A minibinder against a DUF3240 domain-containing protein

The surface this binder covers on its target, a DUF3240 domain-containing protein from Pseudomonadota, has three parts: a helix bearing a proline and acidic side chains, a helical patch of threonine, alanine and valine, and a loop presenting histidine, aspartate and leucine.

Target sequence: MPDLLFTLHCAVPDAEGLIDSIRAISRAPIHIRAENVRGRDFDDAGTAERVSGELKRTTIELIVGEDMVPDLLRAVKEARHDLPVRWRTVPLVDQGRIA

Starting binder, 74 residues with two helices: HNHDTAEEKATKKARYDQIYIAWLREEIAKVREAIRELRRMLAAGEGDPEELRELIADLEEALRELQARLRKYQ

Folding the sequences together gives this model.
Amino acid sequence: MPDLLFTLHCAVPDAEGLIDSIRAISRAPIHIRAENVRGRDFDDAGTAERVSGELKRTTIELIVGEDMVPDLLRAVKEARHDLPVRWRTVPLVDQGRIA
Amino acid sequence: HNHDTAEEKATKKARYDQIYIAWLREEIAKVREAIRELRRMLAAGEGDPEELRELIADLEEALRELQARLRKYQ
């Protein structure tokens, strides 16, 4: 089973609920970062973001087995509100931890 | 502590909804303040008046969308 990097970009107010839902089905470490996104025609843009050309998003990443992806997507669908979430997977060639 | 009961899940969902509602209200306030500032600039002759009117119209549309989203949770 290949390991995948699972990445989400969500609206800031949705992040806590999404993280908690993912933690309920995976023990993998979750990496979280704040991002500013540019693109005035971006379908994800809300209100002031559309006018300013700046979109704020929270990025949520974890490494998962391929078999977890359907469960992760279902959890995301259940936890979000009215704003979209972008997602992707990238297969890992290798990984490790150096202590 | 990873196995929430159905009651605990319902309580957390209500909390997540309140966070989203608070965010919507904050966004509405920010948009109203932006419109107020743009109207001040327009009245003061600052900037390009046609660009200012277009921005105000865009923000007014965005305000209606935010208010509609907030109404779903009232």

All structures and binding outcomes here are computed, not measured. Each mutant is made from, and compared with, the parent, meaning the best design so far. Target residues are labelled as such, and all others belong to the binder.

The H1S/A62E variant is predicted to bind the target about as well as the starting design, which remains the parent. Position 1 only grazes the target either way. On helix 2, A62 rests against target T47, whereas E62 touches target G46 and hydrogen-bonds to the backbone of target T47 and A48. Lost packing of L59 on target V51 and Y73 on target H81 may offset those bonds.

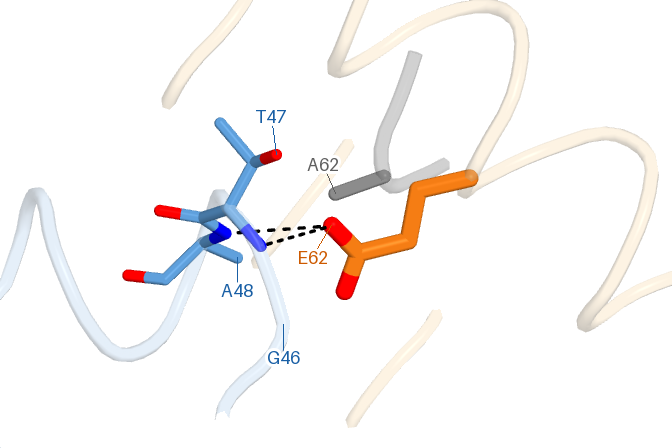
A62E beside target G46, T47 and A48, with the old side chain gray, the new one orange and target residues blue. The close-ups each come from a single predicted structure, whose polar contacts are dashed; the text counts only contacts that most of the models share.

Y16S/V31I is predicted to strengthen binding, and this mutant becomes the parent. In helix 1, serine gives up the tyrosine's contacts with target E16, G17 and D20, and I31 makes no steady contact. Elsewhere, K12 meets target D20, N2 meets target I25, and H3 forms a backbone hydrogen bond with target A24. Removing the bulky ring may let this end of the binder settle better.

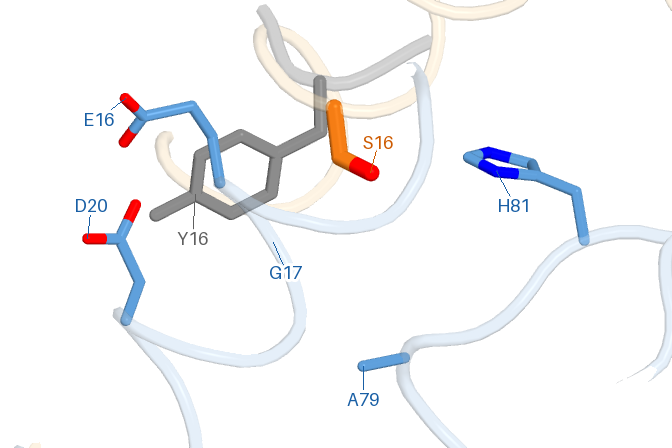
Y16S with target E16, G17, D20, A79 and H81.

With H1V/I19N present, the binder's hold is expected to loosen, so the parent stays. V1 gains packing on target I25 and S26, but H3 loses its backbone bond. In helix 1, I19 lies against target P13 and E16, while N19 hardly reaches the proline. A polar amide is probably a poor partner for that nonpolar ring.

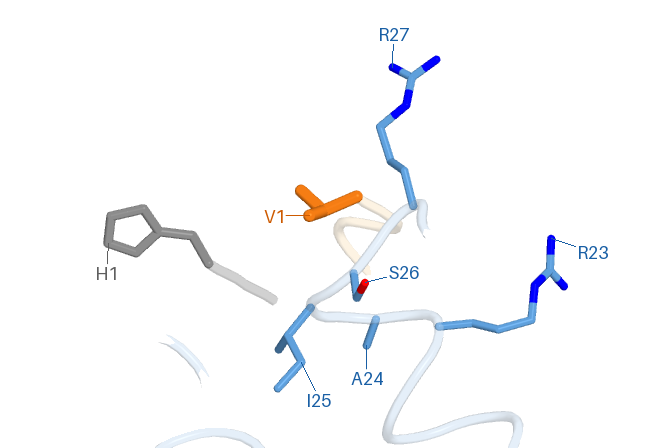
H1V near target R23 through R27, with the old binder laid onto the new pose.

Predicted affinity for A34M/R69M improves on the parent, and both edits are kept. Position 34 has no steady contact before or after. On helix 2, R69 touches only target D82, while M69 also reaches target L83, plausibly because methionine suits a leucine neighbour. Y20 gains a hydrogen bond to target D82 as well.

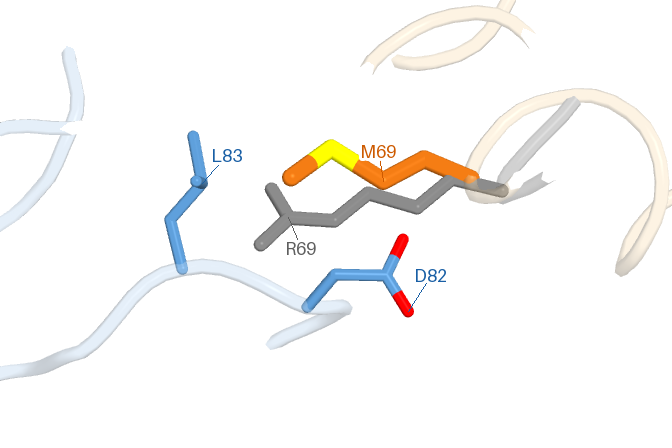
R69M beside target D82 and L83.

The Y20T/K72G variant is predicted to bind far worse and is dropped. In the parent, Y20 lies against target P13, H81 and D82, and K72 forms a salt bridge with that aspartate. The mutant cannot be placed reliably, so its contacts are unknown, but removing both the ring and the charge probably undoes the grip on the target loop.

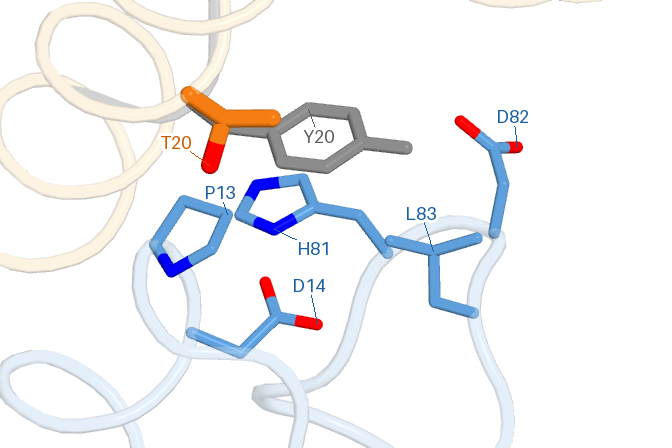
Y20T laid onto the earlier design's pose, with target P13, D14, H81, D82 and L83.

S16M/A62F greatly weakens modelled binding and is discarded. M16 packs against target E16 and G17, where serine makes little contact, while F62 loses alanine's contacts with target T47 and A48. The N2 and H3 contacts also vanish. Their absence with both tyrosine and methionine at 16 suggests that bulk there displaces the N-terminus, though either edit could cause the decline.

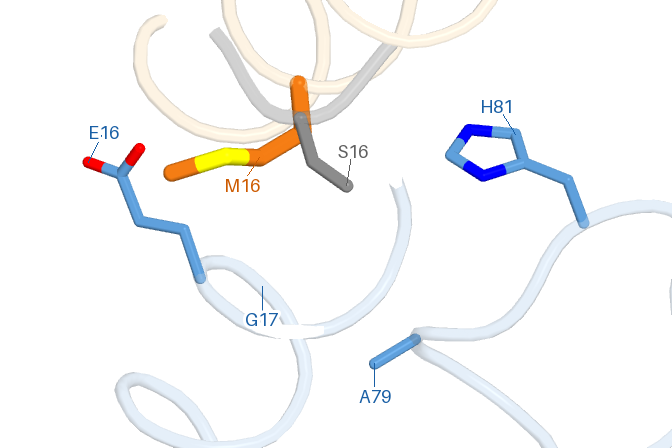
S16M with target E16, G17, A79 and H81.

With N2E/M69K in place, the hold on the target is expected to slacken, and neither edit is kept. E2 leaves target I25, and H3 loses its backbone bond. K69 hydrogen-bonds to the backbone of target D82 but gives up methionine's packing, while Y20 loses its own bond to that residue. One new polar contact apparently cannot cover these losses.

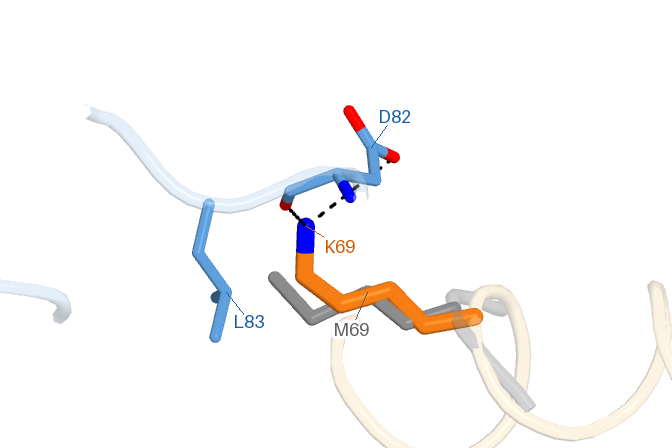
M69K beside target D82 and L83.

Computed affinity for A62G/E65A shows little departure from the parent, which stays. G62 loses the packing on target T47 and A48, and A65 loses glutamate's hydrogen bonds to target T47. These helix 2 contacts seem dispensable here, a reminder that an exposed hydrogen bond competes with water and may be worth little.

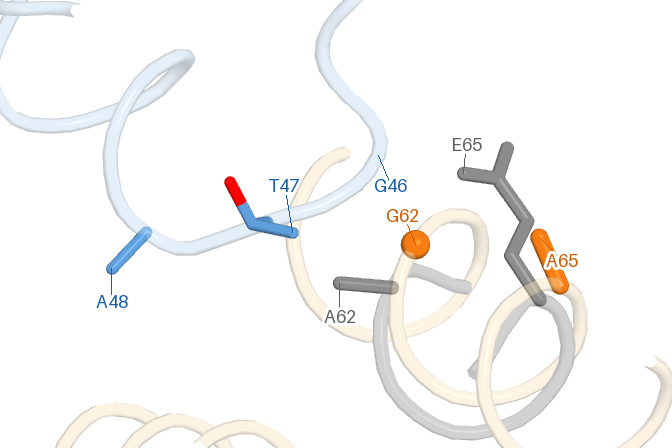
A62G and E65A with target G46, T47 and A48.

The H3Y/E61S variant is predicted to bind about as well as the parent and is not carried forward. Y3 keeps the backbone bond to target A24, adds packing along target A24 through R27, and hydrogen-bonds to that arginine. S61 loses contact with target T47. The changes may cancel, or both may matter little.

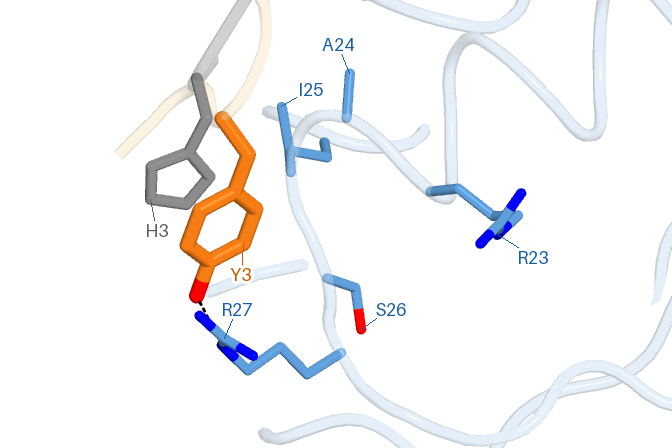
H3Y alongside target R23 through R27.

A62E/M69W strengthens predicted binding, giving a new parent. E62 again replaces a small nonpolar contact with packing and backbone hydrogen bonds around target G46 to A48. W69 covers target D82 and L83, as methionine does, with a broader surface, and M34 now meets target A48 and V51. Since A62E brings no gain alongside H1S, tryptophan may be the larger contributor, but the parents differ and neither edit is isolated.

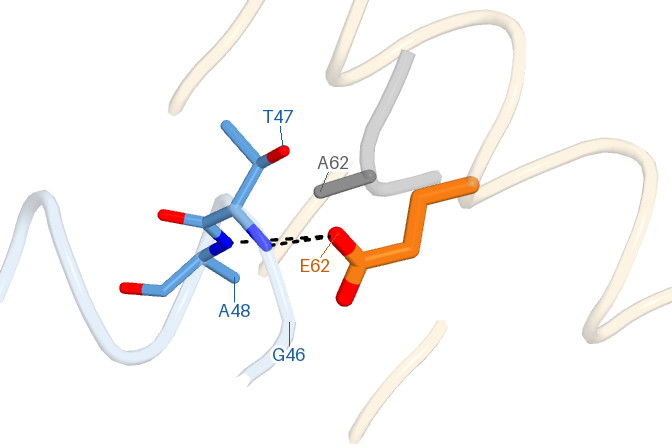
A62E with target G46, T47 and A48.

Once L59T/K72Y is present, the hold is expected to loosen sharply, so the parent stands. On helix 2, L59 spans target T47 and A48, but the shorter T59 reaches only the first, and I31 also loses target A48. Y72 forfeits the salt bridge to target D82 and finds no steady replacement. Two separate patches suffer, and either could account for the decline.

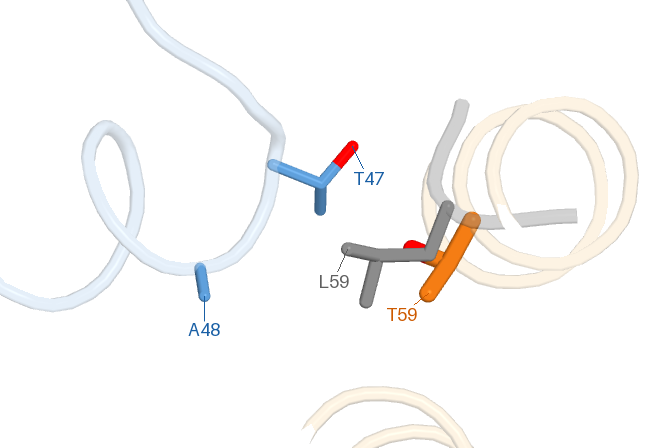
L59T beside target T47 and A48.

Predicted affinity for I19T/W23M falls far below the parent's, and the mutant is dropped. Both helix 1 positions still touch target P13, but M23 lacks tryptophan's reach to target L83, and the N2 and H3 contacts disappear. The smaller side chains probably cover this nonpolar surface less completely.

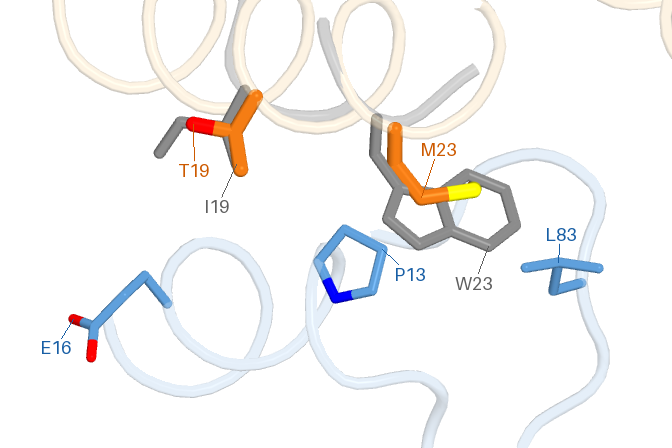
W23M and I19T with target P13, E16 and L83.

The D17Y/Y20V variant is predicted to bind far worse and is set aside. In the parent, D17 hydrogen-bonds to target H81, and Y20 bridges target P13 and the target loop. No dependable bound arrangement emerges for the mutant. As with threonine, a short branched side chain at 20 seems unable to replace the ring, though the added bulk at 17 may also hurt.

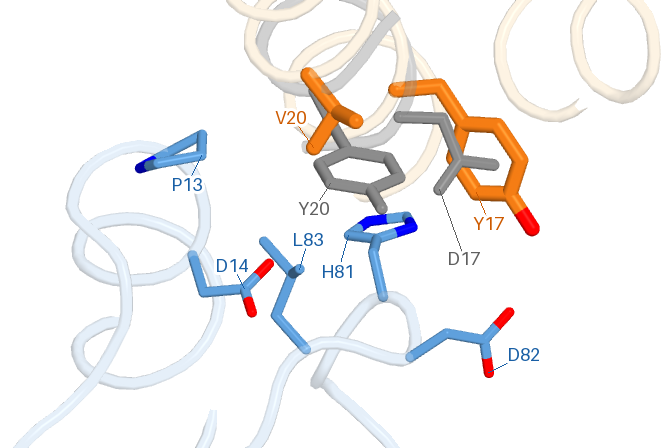
Y20V and D17Y laid onto the earlier design's pose, with target P13, D14, H81, D82 and L83.

D17N/L38F is computed to strengthen binding, and both edits pass into the parent. N17 keeps the hydrogen bond to target H81 while shedding a negative charge, which may help near target E78 and D82. Farther along helix 1, F38 reaches target V51, where leucine makes no steady contact. K13 also gains a hydrogen bond to the backbone of target E78. Either edit could supply the benefit.

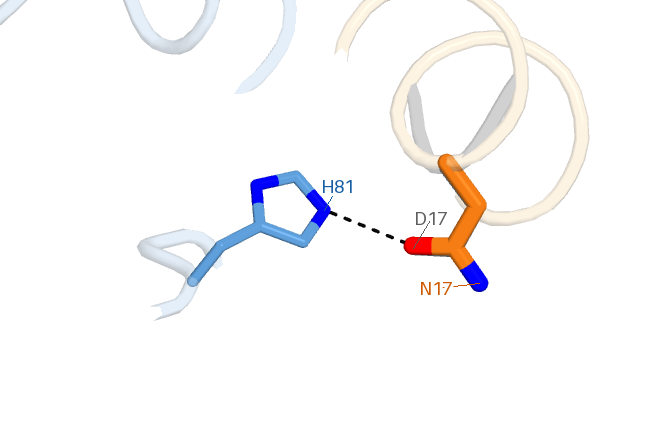
D17N beside target H81.

With N2Y/L59Q, the binder's hold is expected to become much looser, and the parent is retained. Y2 extends the contact with target I25 to target A24 and R27, yet H3 loses its backbone bond. Q59 only brushes target T47 and A48, which leucine packs against, and the K13 and I31 contacts go too. Polar glutamine probably suits this patch poorly.

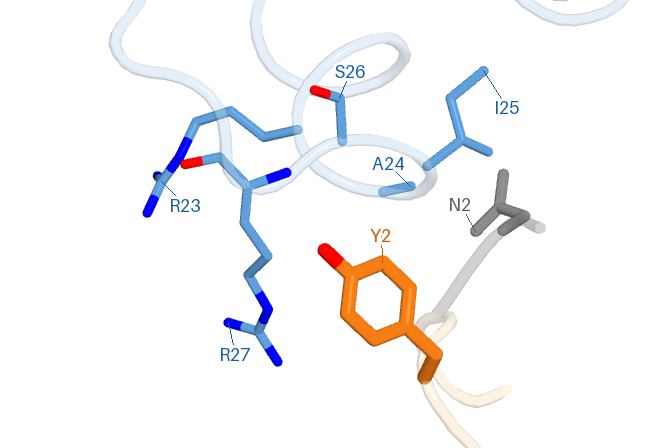
N2Y near target R23 through R27, with the old binder laid onto the new pose.

Modelled affinity for F38K/W69H declines from the parent, so these edits are left behind. K38 scarcely reaches target V51, phenylalanine's partner. H69 keeps target D82 but loses target L83, and Y73 loses a hydrogen bond to target D82. Both edits put a more polar side chain near a hydrophobic target residue, a likely reason for the loss.

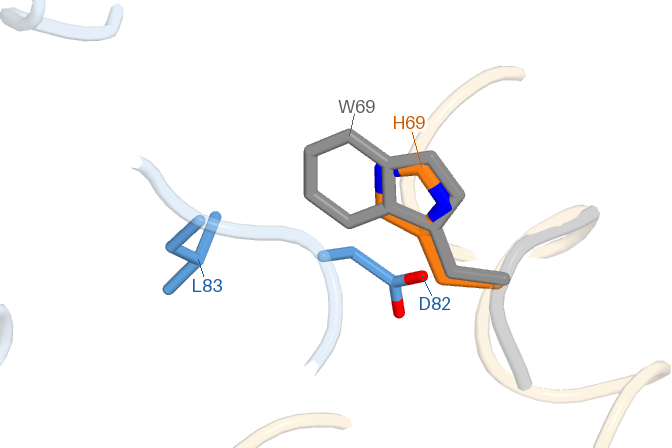
W69H beside target D82 and L83.

The I19K/L59F variant is predicted to bind far worse and is rejected. K19 trades packing on target P13 for a salt bridge with target E16. F59 still touches target T47 and A48, but I31 loses target A48, and M34 and F38 lose target V51. The larger ring may prop helix 1 away from this patch.

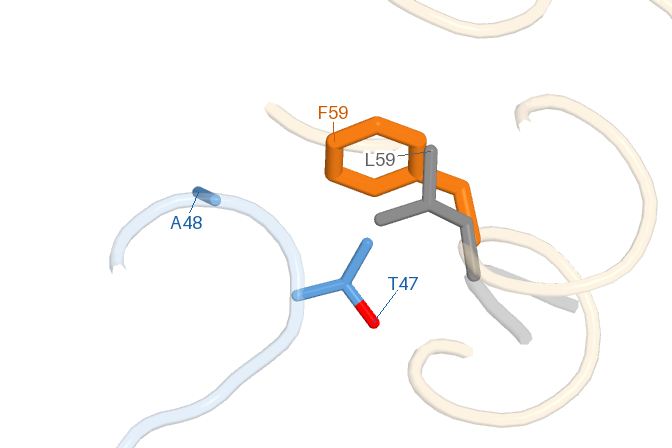
L59F beside target T47 and A48.

N2M/Y20R greatly weakens predicted binding, leaving the parent in place. M2 loses target I25. R20 retains target P13 but none of tyrosine's contacts with target H81 and D82. The binder shifts, and the H3, K12 and K13 contacts are lost. Arginine has length, but apparently not the shape to join these two parts of the target.

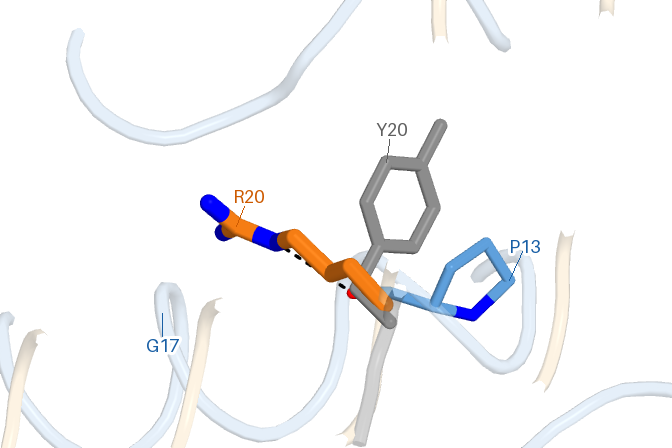
Y20R near target P13 and G17, with the old binder laid onto the new pose.

The best design overall is the parent produced by D17N/L38F. It carries Y16S/D17N/V31I/A34M/L38F/A62E/R69W relative to the start and is predicted to bind far better, with a confidently modelled interface.

Final sequence: HNHDTAEEKATKKARSNQIYIAWLREEIAKIREMIREFRRMLAAGEGDPEELRELIADLEEELRELQAWLRKYQ

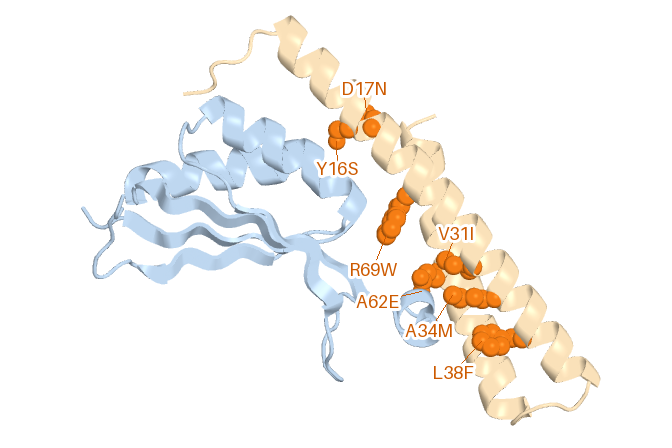
The whole final complex, with the target pale blue, the binder pale orange and side chains that differ from the start as orange spheres.

Because the edits come in pairs, preferences at single positions are inferences. The predictions favor a hydrophobic core of I19, Y20 and W23 around target P13, with the tyrosine also reaching target H81 and D82. At the target loop they favor a large hydrophobic residue at 69 that reaches target L83, a positive K72 opposite target D82, and hydrogen bonds from N17 and Y73. At target T47, A48 and V51 they favor leucine at 59, supported by nonpolar I31, M34 and F38. Glutamate fits at 62, while 61 and 65 appear tolerant. A small residue at 16 and asparagine at 2 go with the backbone bond from position 3 to target A24.

The predictions disfavor smaller or charged replacements in the core, polar or bulkier residues at 59, lysine at 38 or 69, bulk at 16, and loss of the charge at 72. A new polar contact generally does not appear to repay the loss of well-fitted nonpolar packing on this target.